A helical minibinder against an HPr domain

An isoleucine at the start of a helix marks this site on the HPr domain-containing protein of Salipaludibacillus neizhouensis. It presents a branched hydrocarbon side chain beside backbone groups that are free to form hydrogen bonds.

Target sequence: MEVESMPHKSVFYLQEAFNSQKIIEFVTMTSKFSSDVYIQVGNNSYNSKAILGVVNLILTLKKGEKFTVSVNGEDAEYAEVEIKEFFAGLKSPHSTNKVLFKSR

Starting binder sequence: SREEMERSLEELHELMLEQADYIARETARALRRAGVSDRRARRIARRVRRDLYALAAYLVRRFREIEEAQ

Folding the sequences together gives this model.
């Protein structure tokens, strides 16, 4: 399929460290999408479906650090919604004011 | 709970080992496609798997330390 759709990109700021359960949930979720899902931090790009890379990424992210999630594929709109909800559900009660795309 | 944390850490470890196994198999496959003998490809893949197993164990220990500090 050679139709070039615009990649879906969402910007997030790390509010709270992932624990091991959240990493498993995240990779399990992204593995179900047909879309490619990549996380960019600075000049580095990580495949969100690869558990070893994600674990390494999470150990190196700092609180408040910006990361971009890009989604490209047939189910990209669905995947983007699920990813945004996943990060919204990660909210600690004190950190939800950093959701970029809407007031909540 | 501590029991849930320990289950999650074990599951994370298992998932990382499964990926390590996959990477090792794909390494051997890629080497054979590049003309490396089967014996040498398997030897390299075993080293790759061993190194990734060590990495997985390290990462689990780091996460255990972080989560226990909460």
């Amino acid at each position: 399929m050679e139709v070039e759709s615009m990649p879906h990109k969402s910007v997030f700021y790390l509010q709270e460290a992932f624990n091991s359960q959240k990493i498993i949930e995240f990779v399990t979720m992204t593995s179900k999408f047909s879309s490619d899902v990549y996380i960019q931090v600075g000049n580095n790009s990580y495949n969100s479906k690869a558990i070893l890379g994600v674990v390494n990424l999470i150990l190196t992210l700092k609180k408040g650090e910006k990361f971009t999630v890009s989604v490209n594929g047939e189910d990209a709109e669905y995947a983007e919604v699920e990813i945004k909800e996943f990060f919204a559900g990660l909210k600690s009660p004190h950190s939800t004011n950093k959701v970029l795309f809407k007031s909540r | 709970s501590r029991e849930e944390m320990e289950r999650s850490l074990e599951e994370l470890h298992e998932l990382m080992l499964e990926q390590a196994d996959y990477i090792a198999r794909e390494t051997a496959r890629a080497l054979r496609r590049a003309g490396v003998s089967d014996r040498r490809a398997r030897r390299i893949a075993r080293r790759v798997r061993r190194d990734l197993y060590a990495l997985a164990a390290y990462l689990v220990r780091r996460f255990r330390e972080i989560e226990e500090a909460q």

That isoleucine is target I51. It forms a nonpolar patch with target I23, I24, L52, V55 and L59, bordered by the polar N19, S20, Q21 and N56. The binder covers the patch with two helices, the first contributing positions 8 to 19 and the second positions 59 to 67. All structures and binding outcomes here are predictions, with no experimental measurement behind them. Each mutant is made from and compared with the reference, the best design so far, initially the starting binder. Substitutions always refer to the binder.

Carrying L12F, F63Q and E67D, the binder is predicted to attach much less firmly. No reliable binding position emerges. In the reference, binder L12 lies against target S20, I24, I51 and V55, F63 covers the patch around target I23, and E67 hydrogen bonds to target S20. Added bulk, lost nonpolar surface and a shorter acid could each contribute.

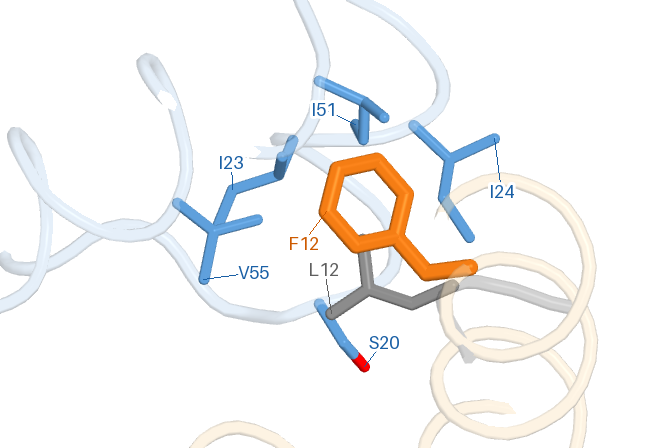
L12F overlaid on the reference pose near target I24, I51 and V55, with the old side chain gray, the new one orange and target residues blue. Each close-up shows one of several predicted models, with close polar atoms joined by dashes; the text counts only contacts that most of the models share.

Incorporating E11D, L12F and L15M is expected to reduce affinity sharply. The model again cannot place the binder with confidence. All three original residues touch target I24, with L12 and L15 also reaching target I51. The recurrence of L12F suggests that a ring fits poorly here, although it is never tested alone.

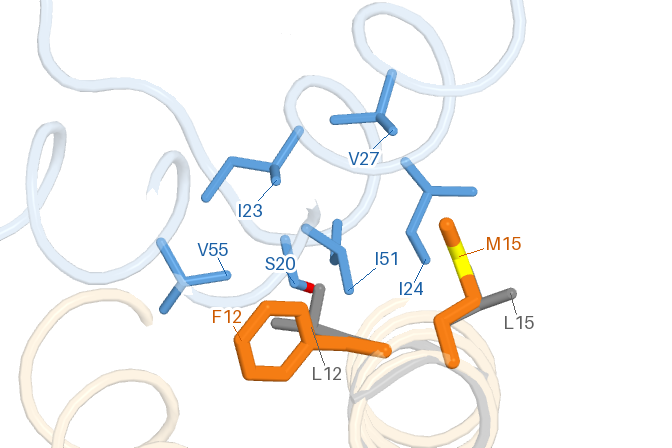
L12F and L15M overlaid on the reference pose near target I24, I51 and V55.

The combination L9E, M16Q and L59R seems to hurt predicted binding badly. It leaves the binding position uncertain. Binder L9 originally meets target S20, M16 meets target I51, L52 and V55, and L59 meets target V55. Polar groups laid on this mostly hydrocarbon surface would probably shed water without finding new partners.

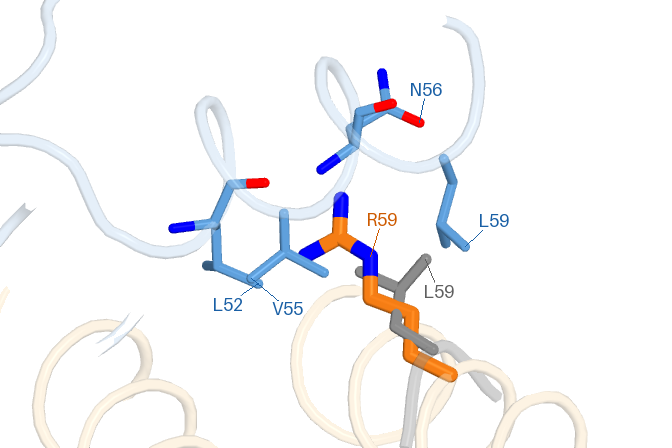
L59R overlaid on the reference pose near target V55, N56 and L59.

With L59M, F63L and E67M, the binder is predicted to attach more firmly. Binder M59 extends the old contact with target V55 to N56 and L59. Binder L63 keeps target I23 and L59 but gives up N19, V55 and I58, while M67 rests against target N19 and S20 without the former hydrogen bonds. A flexible methionine beside a smaller leucine may seat the second helix better, but the contributions cannot be separated. This mutant becomes the reference.

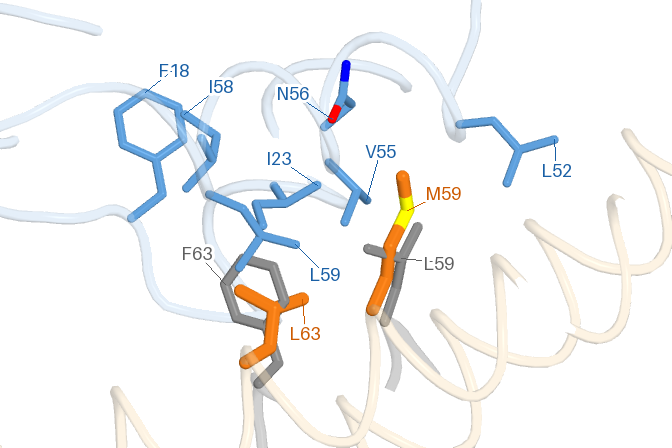
F63L and L59M near target I23, V55, N56 and L59.

Incorporating I23D, L52T and R62A lowers the expected affinity. Binder D23 loses the isoleucine's faint contact with target L52, binder T52 still grazes that residue, and A62 still meets target L59. Such small changes explain little; weakened packing between the binder's helices is one possibility. The reference stands.

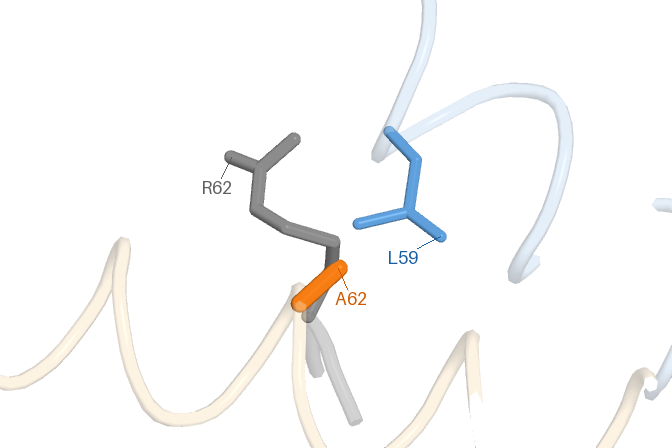
R62A beside target L59.

Together, S8T, E11R and E18D appear very harmful to modelled binding. Binder T8 keeps the serine's hydrogen bond to target S20 but loses its close fit against S20 and Q21. Binder R11 meets target I24 as the glutamate did, and position 18 stays clear of the target. Threonine and aspartate are poor helix formers, which may add to a loss the contacts only partly explain.

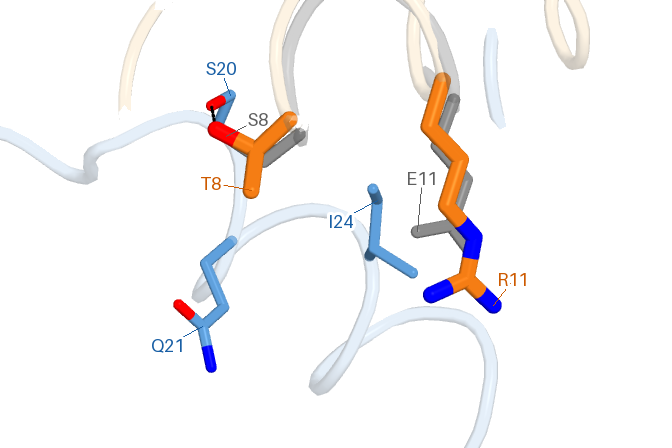
S8T and E11R near target S20, Q21 and I24.

Carrying L9V and A20Q, the binder should attach far more weakly, by prediction. No dependable complex is found. Valine may be too short to replace binder L9 against target S20, and glutamine may crowd the spot where binder A20 skims target L52.

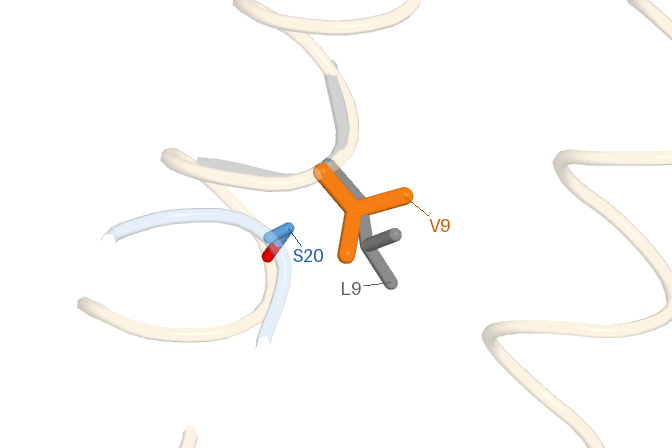
L9V overlaid on the reference pose beside target S20.

Incorporating M5R and M67E is predicted to boost affinity. The restored binder E67 touches target N19 and again hydrogen bonds to target S20, including its backbone, while binder S8 loses its own bond to S20. Binder R5 only brushes S20, as the methionine did. A carboxylate suits the backbone NH at the start of a helix, a plausible source of the gain, though arginine may also help at an exposed position. This mutant is the new reference.

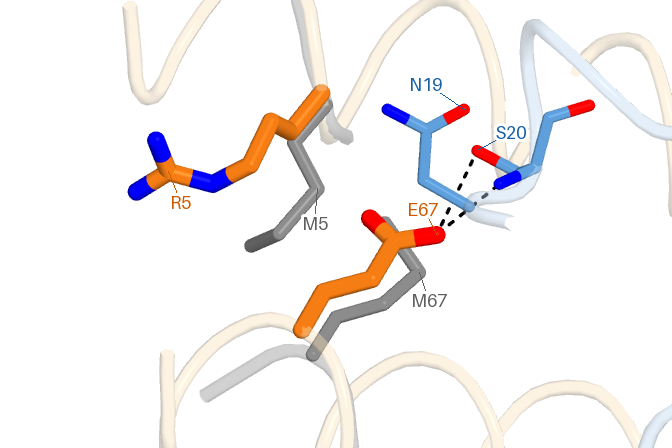
M67E and M5R near target N19 and S20.

The pair Q19D and L55Y seems to matter little for predicted binding. Binder Q19 touches target A50, I51 and L52 and hydrogen bonds to the backbone of I51 and L52; D19 loses the A50 contact and the I51 bond. Binder Y55 gains a hydrogen bond to target N56, where leucine had no lasting contact, and binder L52 settles against target L52. Gains and losses may cancel, and the reference is retained.

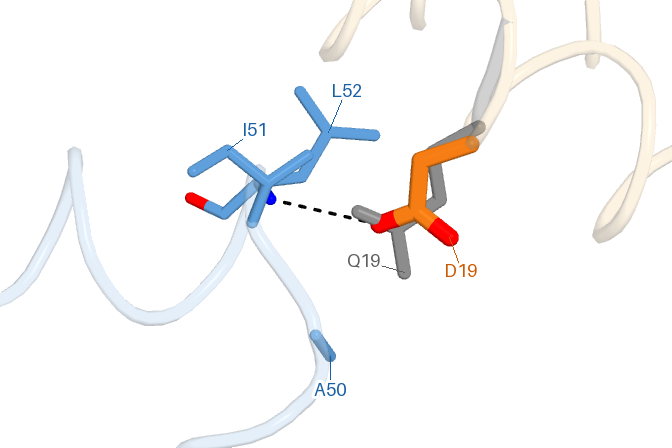
Q19D near target A50, I51 and L52.

With Q19D and M59L, the binder is expected to hold much less firmly. Binder D19 behaves as before, and binder L59 touches the same target residues as methionine, V55, N56 and L59. The contacts therefore do not explain the drop. Since Q19D was tolerated alongside L55Y, suspicion falls on the loss of methionine, unless the tyrosine was compensating.

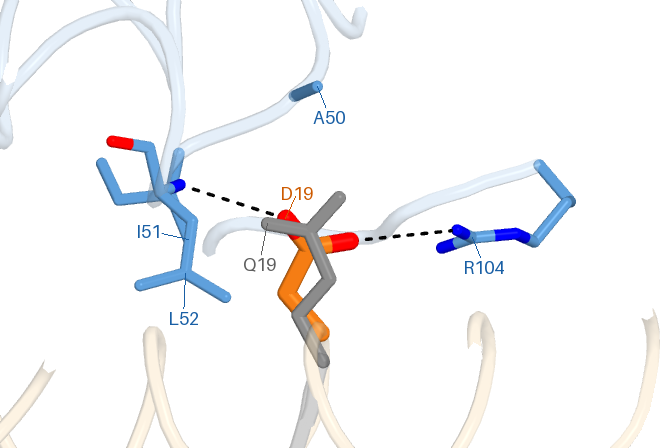
Q19D with target A50, I51, L52 and R104.

Incorporating L9F, Q19Y and E67N greatly reduces computed affinity. Binder Y19 still lies against target I51 and L52 but bonds to neither backbone, and N67 loses the bonds to target S20, barely reaching N19. New hydrogen bonds to S20 from binder S8 and the backbone of F9 apparently cannot make up for weakening both polar anchors.

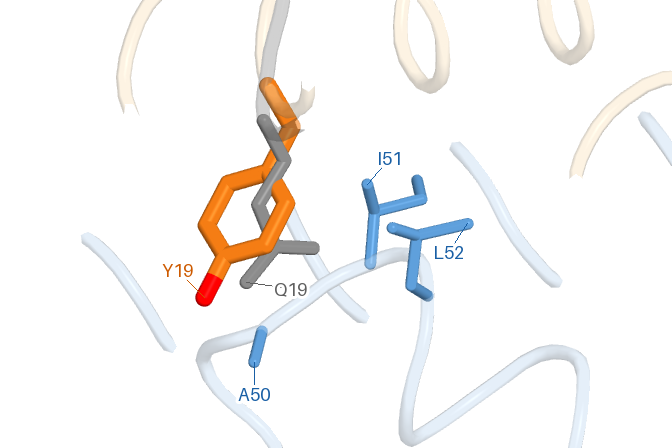
Q19Y near target A50, I51 and L52.

The set L12M, A20D and M59N seems severely damaging to predicted binding. The binder has no trustworthy placement. The changes replace the leucine nestled among target I23, I24, I51 and V55, put a charge near target L52, and substitute a short amide for the methionine over target V55. Any of these could disturb the nonpolar core.

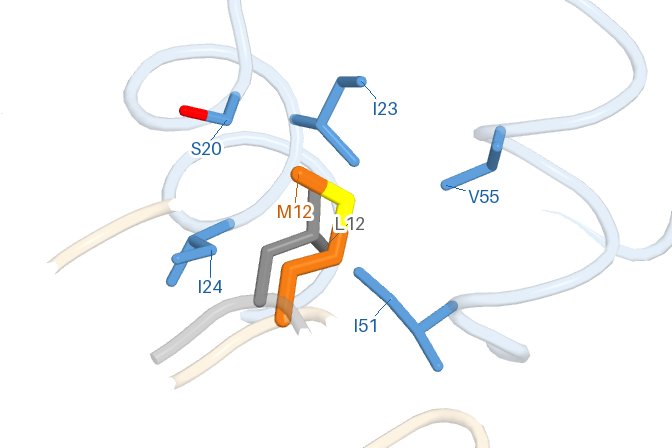
L12M near target I23, I24, I51 and V55.

Carrying Q19F and M59S, the binder is modelled as attaching far less firmly. Binder F19 covers target A50, I51 and L52, but its ring cannot form the glutamine's hydrogen bonds. Binder S59 scarcely reaches target V55 and L59 and loses N56. Binder L52 and L55 now lean on target L52, evidently without repaying these losses.

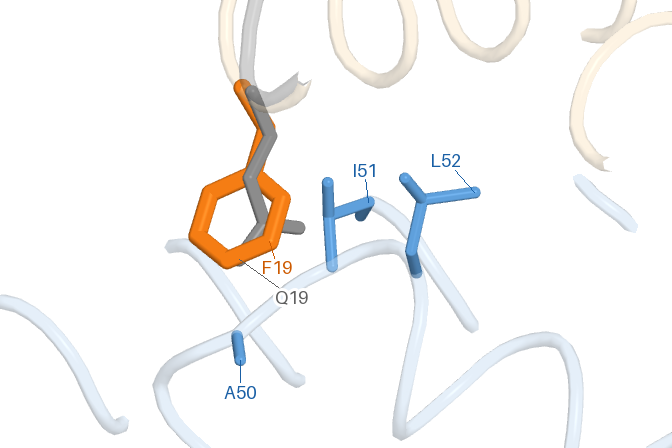
Q19F near target A50, I51 and L52.

Incorporating L9Y, I23P and I66M is predicted to cut affinity steeply. Binder Y9 stays against target S20, P23 loses a slight contact with target L52, and M66 grazes target F18 and I58 instead of L59. Elsewhere, binder Q19 exchanges its hold on target L52 for a bond to the K49 backbone, binder L12 leaves target I23, and binder S8 bonds to target S20. Proline probably distorts the first helix, which would account for these distant shifts.

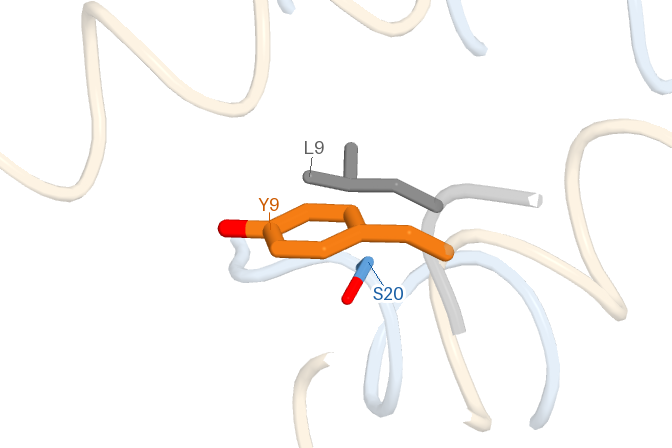
L9Y beside target S20.

The substitutions S8R and I66L look strongly unfavorable for computed binding. Binder R8 keeps the serine's contact with target Q21 but loses S20. Binder L66 remains marginal to target L59, and L63 gains target V55. As with threonine, a larger residue at position 8 may fit this close approach poorly, though the size of the loss is unexplained.

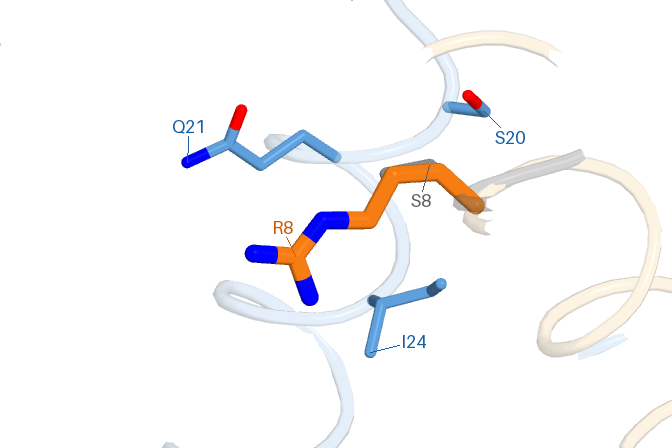
S8R near target S20, Q21 and I24.

With L12Y, M16Y and A20L, the binder is expected to attach much more weakly. The model settles on no credible arrangement. Binder L12 and M16 already fill the space over target I51 and V55, and A20 lies near target L52, so enlarging all three probably holds the helix off the surface.

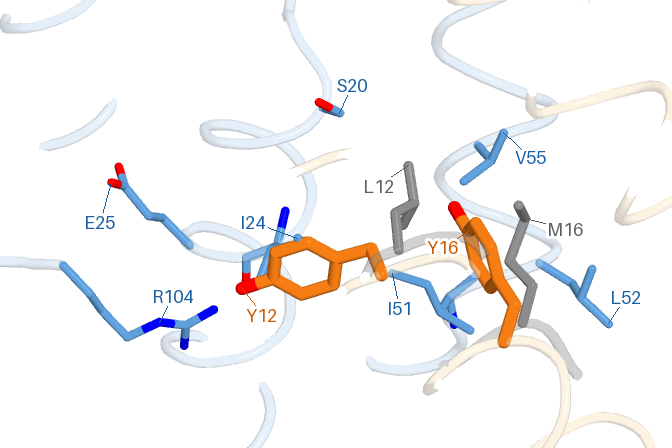
L12Y and M16Y overlaid on the reference pose near target I24, I51, L52 and V55.

Incorporating Q19D and L63M leaves predicted affinity about the same. Binder D19 again keeps only the backbone bond to target L52, with binder L52 moving against that residue. Binder M63 retains target I23 and L59 and adds N19. The reference is unchanged. Aspartate is thus tolerated in both mutants that keep M59, which strengthens the inference that M59L caused the earlier drop.

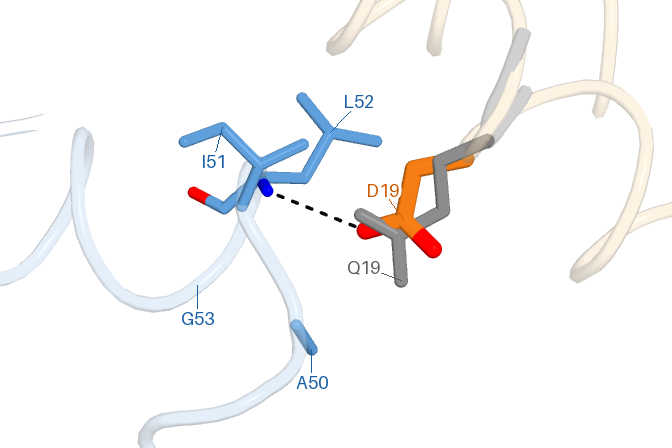
Q19D near target A50, I51, L52 and G53.

The combination L52E, M59R and E67R seems to hurt modelled binding greatly. The binding position is unresolved. Charges replace nonpolar residues near target L52 and V55, and arginine cannot accept hydrogen bonds from target S20 as glutamate can, so several causes are plausible.

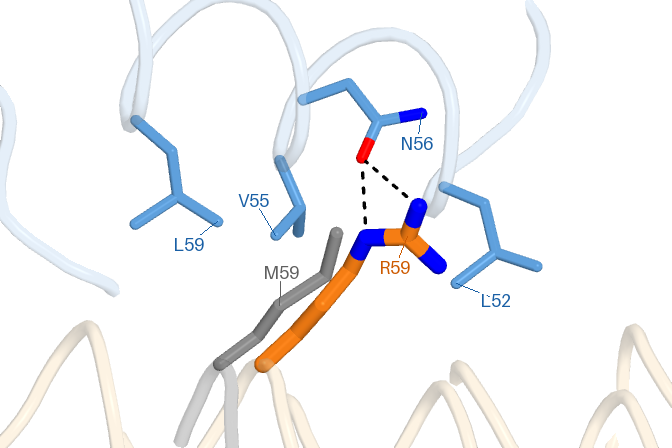
M59R overlaid on the reference pose near target V55, N56 and L59.

The best design overall differs from the start by M5R, L59M and F63L, with E67 restored. It is predicted to bind far better than the starting binder, through a confidently modelled interface.

Final binder sequence: SREERERSLEELHELMLEQADYIARETARALRRAGVSDRRARRIARRVRRDLYALAAYMVRRLREIEEAQ

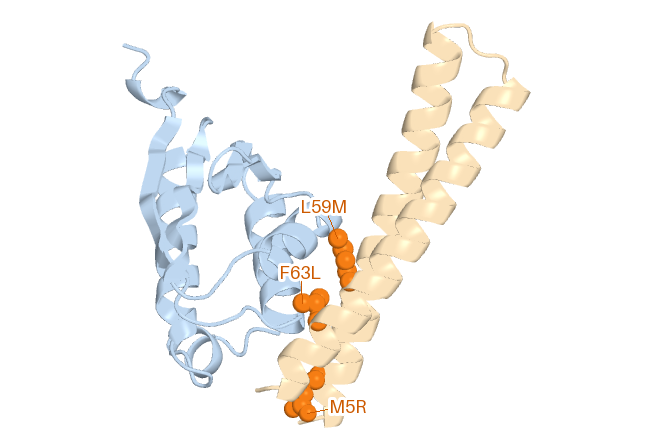
The final complex, with the target pale blue, the binder pale orange and the side chains that differ from the start as orange spheres.

The predictions favor a binder that covers target I24, I51 and V55 with aliphatic side chains: leucine at binder positions 12 and 15 and methionine at 16. On the second helix they favor methionine at 59, over target V55, N56 and L59, and leucine or methionine at 63, against target I23 and L59. At the edges they favor hydrogen bond acceptors: glutamine at 19 for the backbone of target I51 and L52, with aspartate sometimes tolerated, and glutamate at 67 for target S20. Small residues at 8 and 20 and leucine at 9 appear worth keeping. Although the evidence comes from combined substitutions, the predictions argue against aromatic rings at 12, 16 or 19, polar or charged side chains over the nonpolar patch, and proline within the first helix.